A binder at this site on the UPF0235 protein CAHE_0663 from Cardinium had to satisfy mixed chemistry: strands bearing aromatic side chains, a helix that places a glutamate among nonpolar residues, and a proline-rich loop with few backbone hydrogen-bond donors. A nanobody was varied against this surface in steps, each made on the running best. All structures and binding effects described here were computed, and none was measured.

Target sequence: MTLSHPSLYFLHIYARPKSHQDKIEGWIGEGEKYILHLRVMAPPEGGKANKAIIALLAQMFGIAKSHITLVRGATARRKIFKIASWSALLAEKLPPLPPSCGKLF

Starting nanobody: EVQLVESGGGVVQPGGSLRLSCAASGFTDDIGVMYWYRQAAGIERELIASITLRGRANYVDSVKGRFTISRDNSENTMYLQMNSLRAEDTGLYYCATPFFERDWLRSVWGQGTLVTVSS

Modelled complex:
């Protein structure tokens, strides 16, 4: 927590619904950018997966669900969530960076 | 511009010690978690240690008890104290930190510092 201006972060995820567990799997690189991969048991229908994803992220960050808003990809596996009050302390809750982007040998 | 620069690598005999440094510059906000990775020839880069802003350290099993990560937030510098070095610790050592821009996550990496453990 700093005394600086609050910031927003737009978290890009790839979600697999109807899985056997709720799990944050880690980052996968797409060029110089990273997408967070995760699974939820909830099915995609009726927004159930989206609600489960918000709950999973809220639990990981230790913040209220109301701070996490789906802004793109309601019916797609690629989704973007807005995270309110972004800070270095929230960022530390995310999985570690992968050893590489998976592109270089 | 944000930058990480490693130093302190060198040649050491088995059982020896080295202390690596990672100096950060150009960051305008607190730097969150910082990582040490290493890369041996022909192998993918592997995470070996991390340290949070508040100083909580984590290690992979292969270095636990031999390596100690620390940071000095007033100098924006992270350290890796490496003791009881072994031949398998030979490699290029990188520091890294995630850099969160409003729209994306990207990573900042140093160029690496070479550690050679040989008799």

Residues are numbered sequentially along each chain, with no antibody scheme, and all substitutions were in the binder.

## Step 1: L105->Y/R106->E

In CDR3, L105 lay against target W27 and Y34 and made backbone hydrogen bonds with Y9 and Y34, while R106 grazed target E32 and Y34. L105->Y/R106->E was likely a setback and was dropped. The variant could not be placed with confidence. Tyrosine may have been too large for the leucine's site, but neither substitution was isolated.

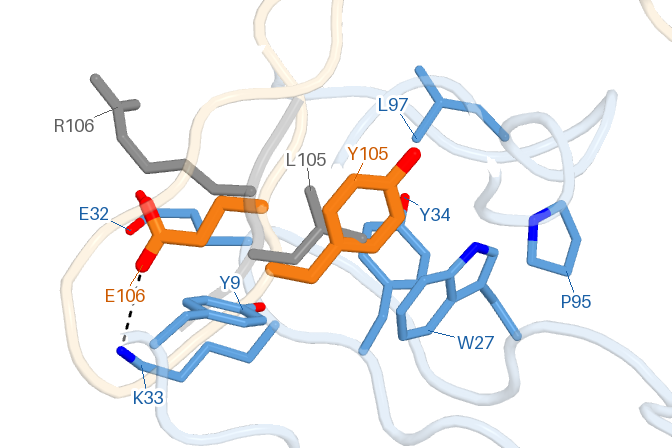
L105->Y/R106->E near target Y9, W27, E32 and Y34, with old side chains gray, new ones orange and target residues blue. Dashes in these pictures mark polar contacts in a single prediction; only those that persist from model to model count as bonds in the text.

## Step 2: D103->E

D103 in CDR3 made a backbone hydrogen bond to target H12. The predicted effect of D103->E was that binding got neither stronger nor weaker, so the starting design stood. The longer side chain reached target F10, and binder R106 gained a salt bridge with target E32, without evident benefit.

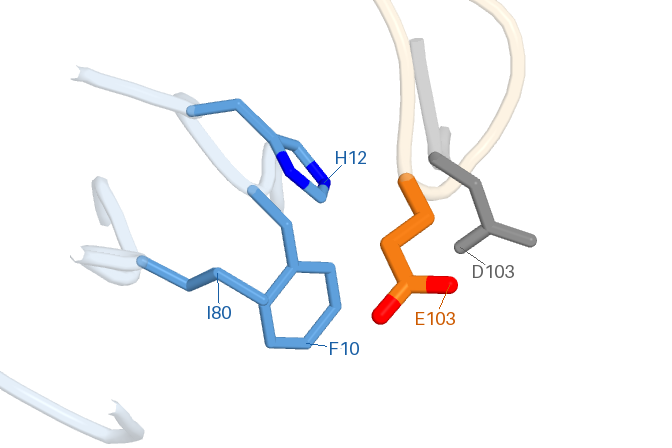
D103->E beside target F10, H12 and I80.

## Step 3: T52->K/D103->E

The same substitution was paired with one at T52 in CDR2, which rested on target E92. Given T52->K/D103->E, the model expected improved binding, and this became the running best. K52 still touched target E92, and E103 again reached target F10, although binder V33 lost its backbone bond to E92. Since D103->E alone was neutral, the lysine probably made the difference, alone or in combination, perhaps by placing positive charge near the glutamate.

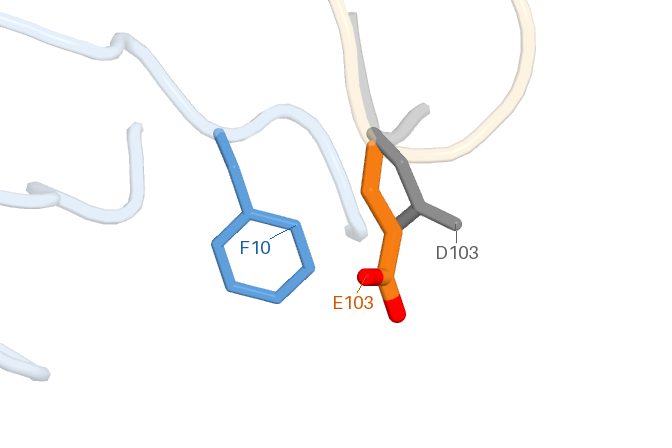
D103->E next to target F10.

## Step 4: S107->V

S107 in CDR3 touched and hydrogen-bonded to target Y34. For the S107->V variant, predicted affinity stayed level with the running best, and serine was retained. In a shifted pose, valine contacted target Y34 and L97, so nonpolar contact may have offset the lost hydrogen bond.

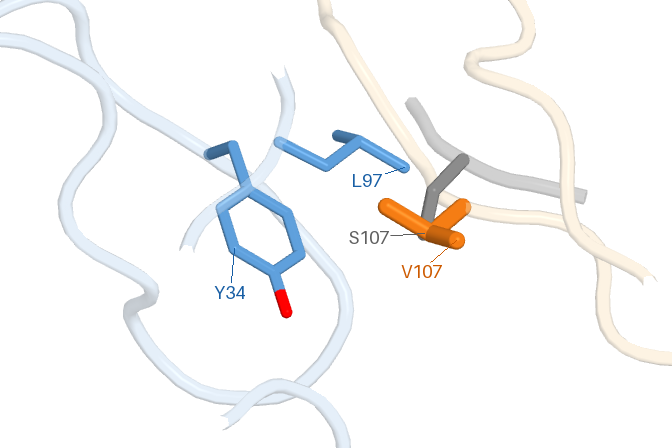
S107->V with target Y34 and L97.

## Step 5: K52->T/W104->F

K52 contacted target E92, and W104 in CDR3 lay across target H12, K33 and I35. Computed affinity following K52->T/W104->F turned out essentially unchanged, and neither was kept. The pose moved, with T52 still on target E92 and F104 touching target K33 and making a backbone bond to Y9. A loss at one position could have masked a gain at the other.

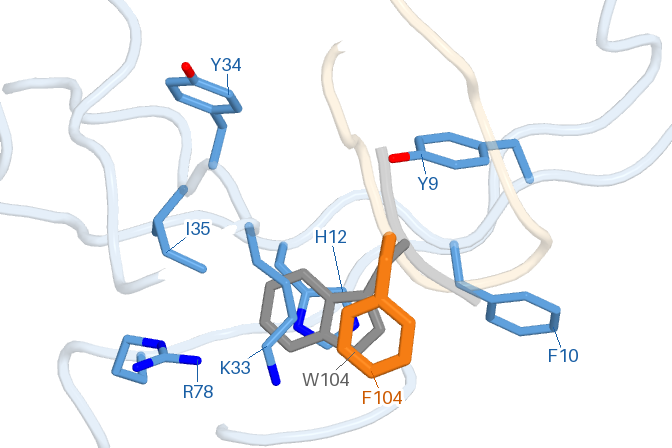
W104->F among target Y9, H12, K33 and I35.

## Step 6: G32->I/W104->Q

G32 in CDR1 only skimmed target A88, A91 and E92, while W104 covered target H12, K33 and I35. G32->I/W104->Q was likely a large setback and was discarded. No reliable pose emerged. Isoleucine may have crowded the helix or distorted CDR1, although loss of the tryptophan could also have contributed.

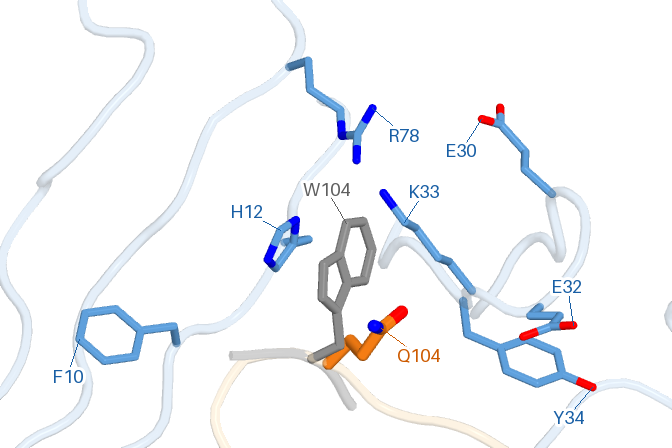
W104->Q near target F10, H12, K33 and Y34.

## Step 7: F100->N/E103->H

In CDR3, F100 sat against target Y9 and W86, and E103 touched target F10 with a backbone bond to H12. The predicted effect of F100->N/E103->H was weaker binding, so the running best stood. The arrangement of the complex was uncertain. Replacing a ring among aromatic neighbours with a small amide was a plausible cause, but its effect could not be separated from the histidine's.

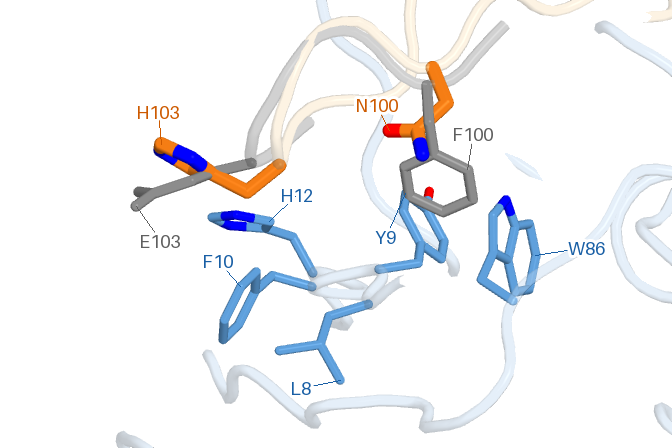
F100->N/E103->H with target Y9, F10, H12 and W86.

## Step 8: T97->D/W104->M

Binder T97 in CDR3 made only glancing contact with target L97, and W104 rested on target H12, K33 and I35. Given T97->D/W104->M, the model expected greatly diminished binding, and the pair was dropped. There was no dependable pose to interpret. Aspartate at the base of CDR3 may have introduced a poorly solvated charge, though the methionine could not be ruled out.

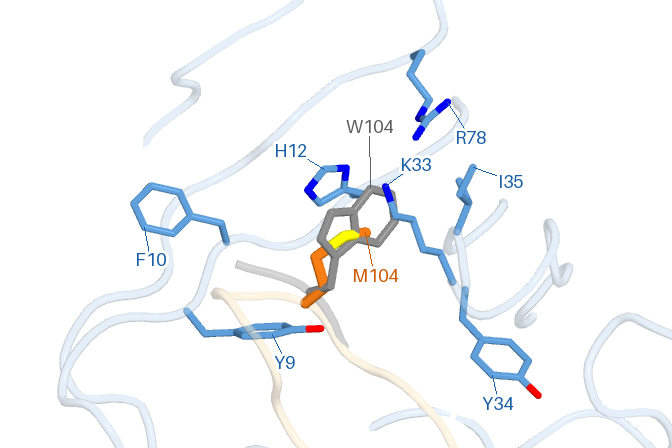
W104->M facing target H12, K33 and I35.

## Step 9: E103->M/W104->N

E103 engaged target F10 and H12, next to the contacts of W104 with target H12, K33 and I35. For the E103->M/W104->N variant, modelled affinity stayed level, and the running best was retained. The binder shifted, with M103 on target F10 and N104 scarcely reaching the target, while binder F100 gained target A91 and L94. A ring at position 104 thus appeared dispensable here, which cast more suspicion on G32->I and T97->D in the earlier losses.

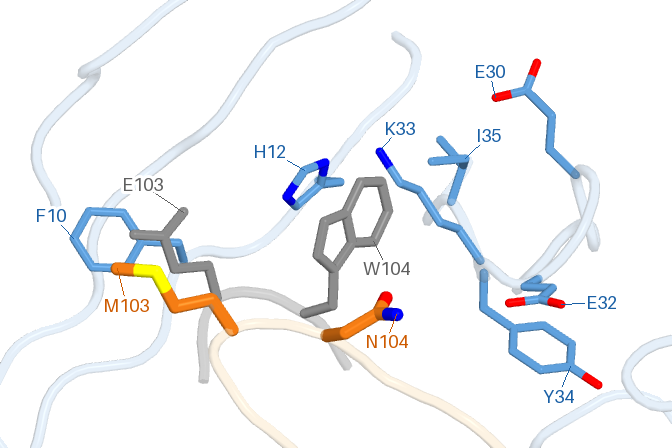
E103->M/W104->N near target F10, H12, E32 and K33.

## Step 10: V33->T

V33 in CDR1 leaned on target E92. Predicted affinity following V33->T turned out higher, giving a new running best. Threonine hydrogen-bonded to E92 through its side chain and restored the backbone bond. It resembles valine in shape but offers a hydroxyl, which probably suited the carboxylate better. The pose also shifted, bringing binder L53 and F100 onto the target helix while some contacts with target P96 and L97 were lost.

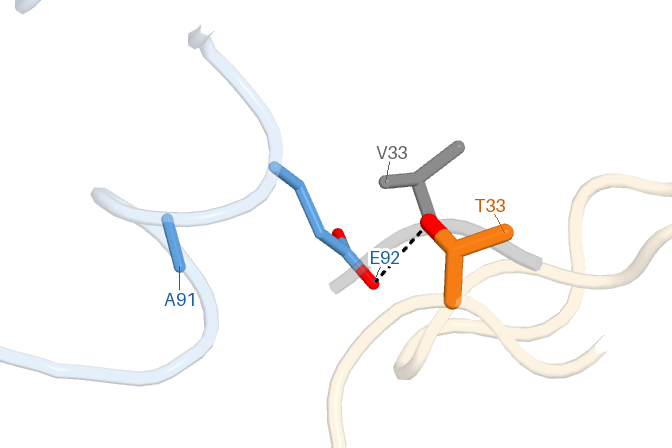
V33->T beside target A91 and E92.

## Step 11: T33->N

T33 now held target E92 through backbone and side-chain hydrogen bonds. T33->N was likely a setback, and threonine stayed. Asparagine touched E92 without those bonds, and gains in CDR3 apparently did not compensate. Polarity alone seemed insufficient without the geometry of threonine.

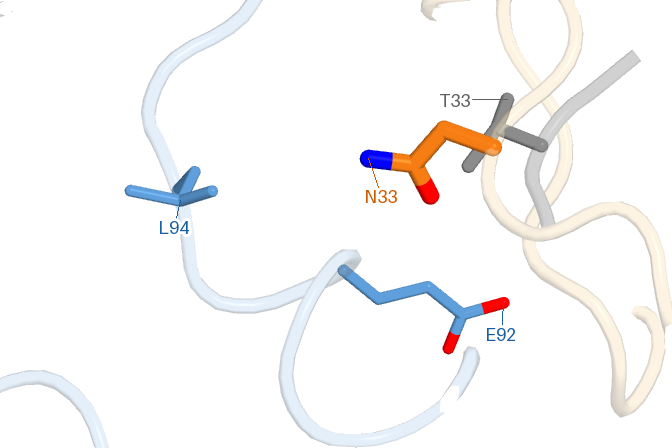
T33->N with target E92 and L94.

## Step 12: S107->A

In the current pose, binder S107 touched target F105 and no longer bonded to Y34. The expected effect of S107->A was neither stronger nor weaker binding, and it was not adopted. Alanine only brushed target Y34, L97 and C101, suggesting that the serine hydroxyl had contributed little.

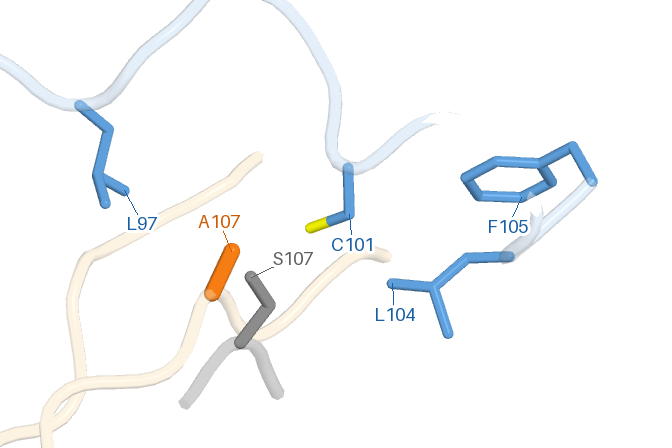
S107->A near target L97, C101, L104 and F105.

## Step 13: W104->F/S107->V

By this point W104 rested only on target K33, and S107 on target F105. Given W104->F/S107->V, the model expected improved binding, and both were carried forward. In a shifted pose, F104 contacted target H12, K33 and I35 with a backbone bond to Y9, and V107 lay on target Y34 and L97. Binder Y35 and Y37 gained hydrogen bonds to the backbone of the proline-rich loop.

The pair may have seated CDR3 more snugly on this largely nonpolar surface. Each substitution had appeared in a neutral step before T33 was present, so the benefit could have depended on their pairing or on the changed background.

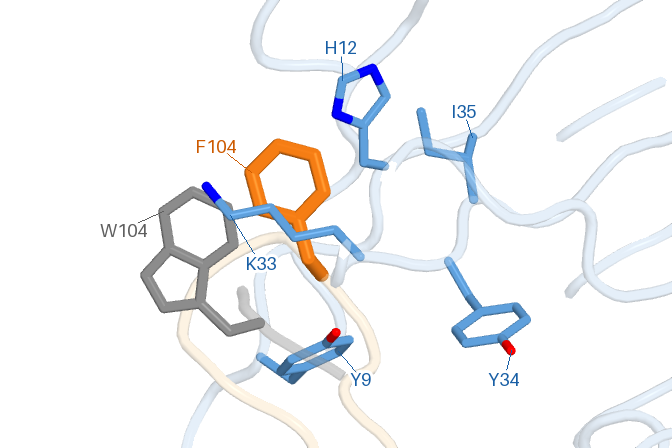
W104->F against target Y9, H12, K33 and I35.

## Step 14: R106->F

R106 in CDR3 hardly reached target E32. For the R106->F variant, predicted affinity stayed level with the running best, and arginine remained. The ring contacted target E32 and K33, charged and flexible partners that probably offered it little hydrophobic burial.

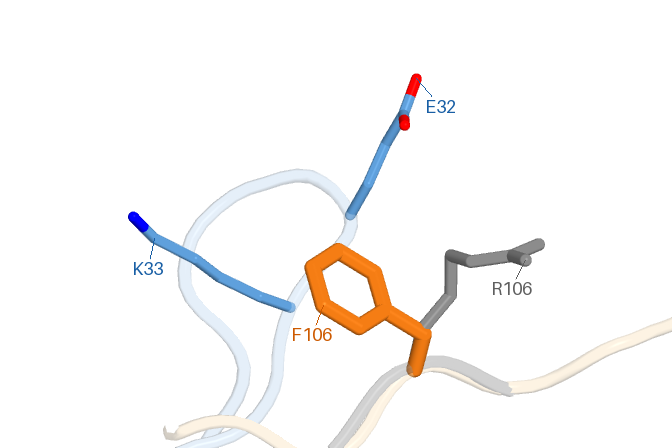
R106->F beside target E32 and K33.

## Step 15: T33->P

T33 still made backbone and side-chain hydrogen bonds to target E92. Computed affinity following T33->P turned out lower, and the variant was set aside. Proline touched E92 but has neither a backbone NH nor a hydroxyl to donate, which likely explained the loss.

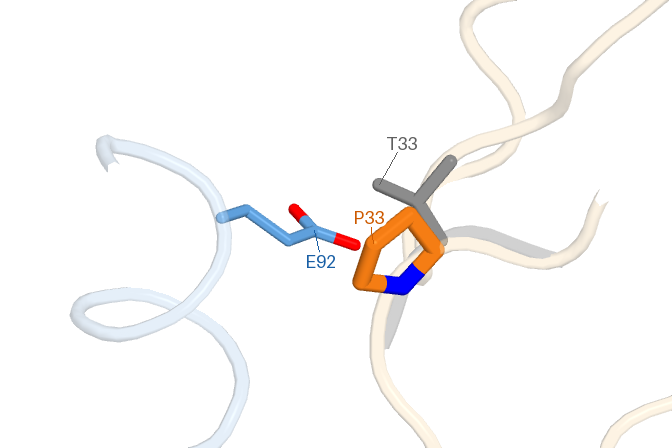
T33->P next to target E92.

## Step 16: Y35->W/E101->A

Y35 in CDR1 lay on target P96 and L97 and hydrogen-bonded to the L97 backbone, while E101 in CDR3 grazed target Y9. Y35->W/E101->A was likely a large setback and was rejected. W35 kept only the packing against target L97, and A101 remained marginal. Binder Y37, R45 and L47 lost their hydrogen bonds to the proline-rich loop. This pattern suggested that the bulkier ring displaced the loop, although the substitutions were not tested separately.

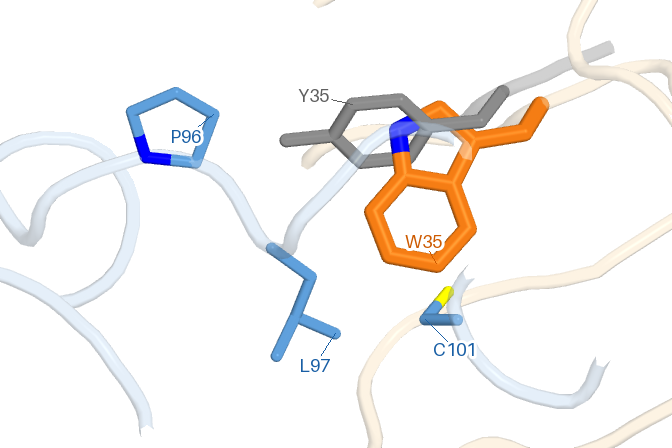
Y35->W with target P96, L97 and C101.

## The resulting design

The best design overall came from step 13 and carried V33->T/T52->K/D103->E/W104->F/S107->V. It was predicted to bind far better than the starting nanobody, with a confidently modelled interface.

Final sequence: EVQLVESGGGVVQPGGSLRLSCAASGFTDDIGTMYWYRQAAGIERELIASIKLRGRANYVDSVKGRFTISRDNSENTMYLQMNSLRAEDTGLYYCATPFFEREFLRVVWGQGTLVTVSS

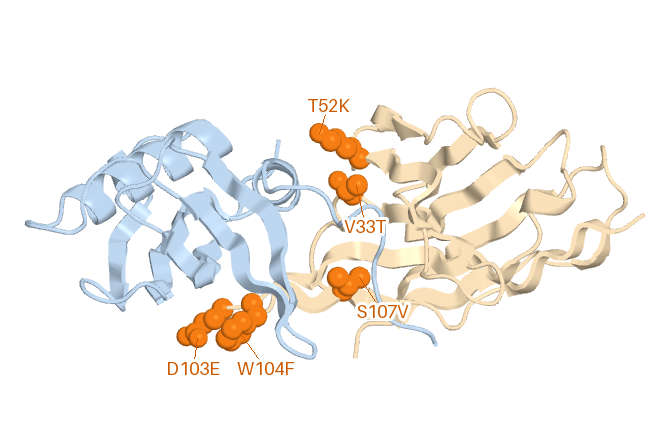
The final complex, with the target pale blue, the binder pale orange and side chains that differ from the start as orange spheres.

## What the predictions favored

At the target helix, the predictions favored threonine at binder position 33, hydrogen-bonded to target E92, over valine, asparagine or proline. Lysine at 52 probably helped near the same glutamate, while binder L53 and R54 covered target L89.

Along the strands, they favored a largely hydrophobic CDR3 face secured by backbone hydrogen bonds, with binder F100 and L105 among the target's aromatic residues and F104 paired with V107. Positions 103, 104, 106 and 107 each tolerated some variation, and extra contacts there did not by themselves raise predicted affinity. At the proline-rich loop, the favored design kept binder Y35 and Y37, whose hydroxyls bonded to the target backbone, supported by backbone bonds from framework R45 and L47.

The changes to avoid, with the caveat that each was tested only in a pair, were added bulk at binder G32, Y35 or L105, a negative charge at T97, and a small polar residue in place of F100.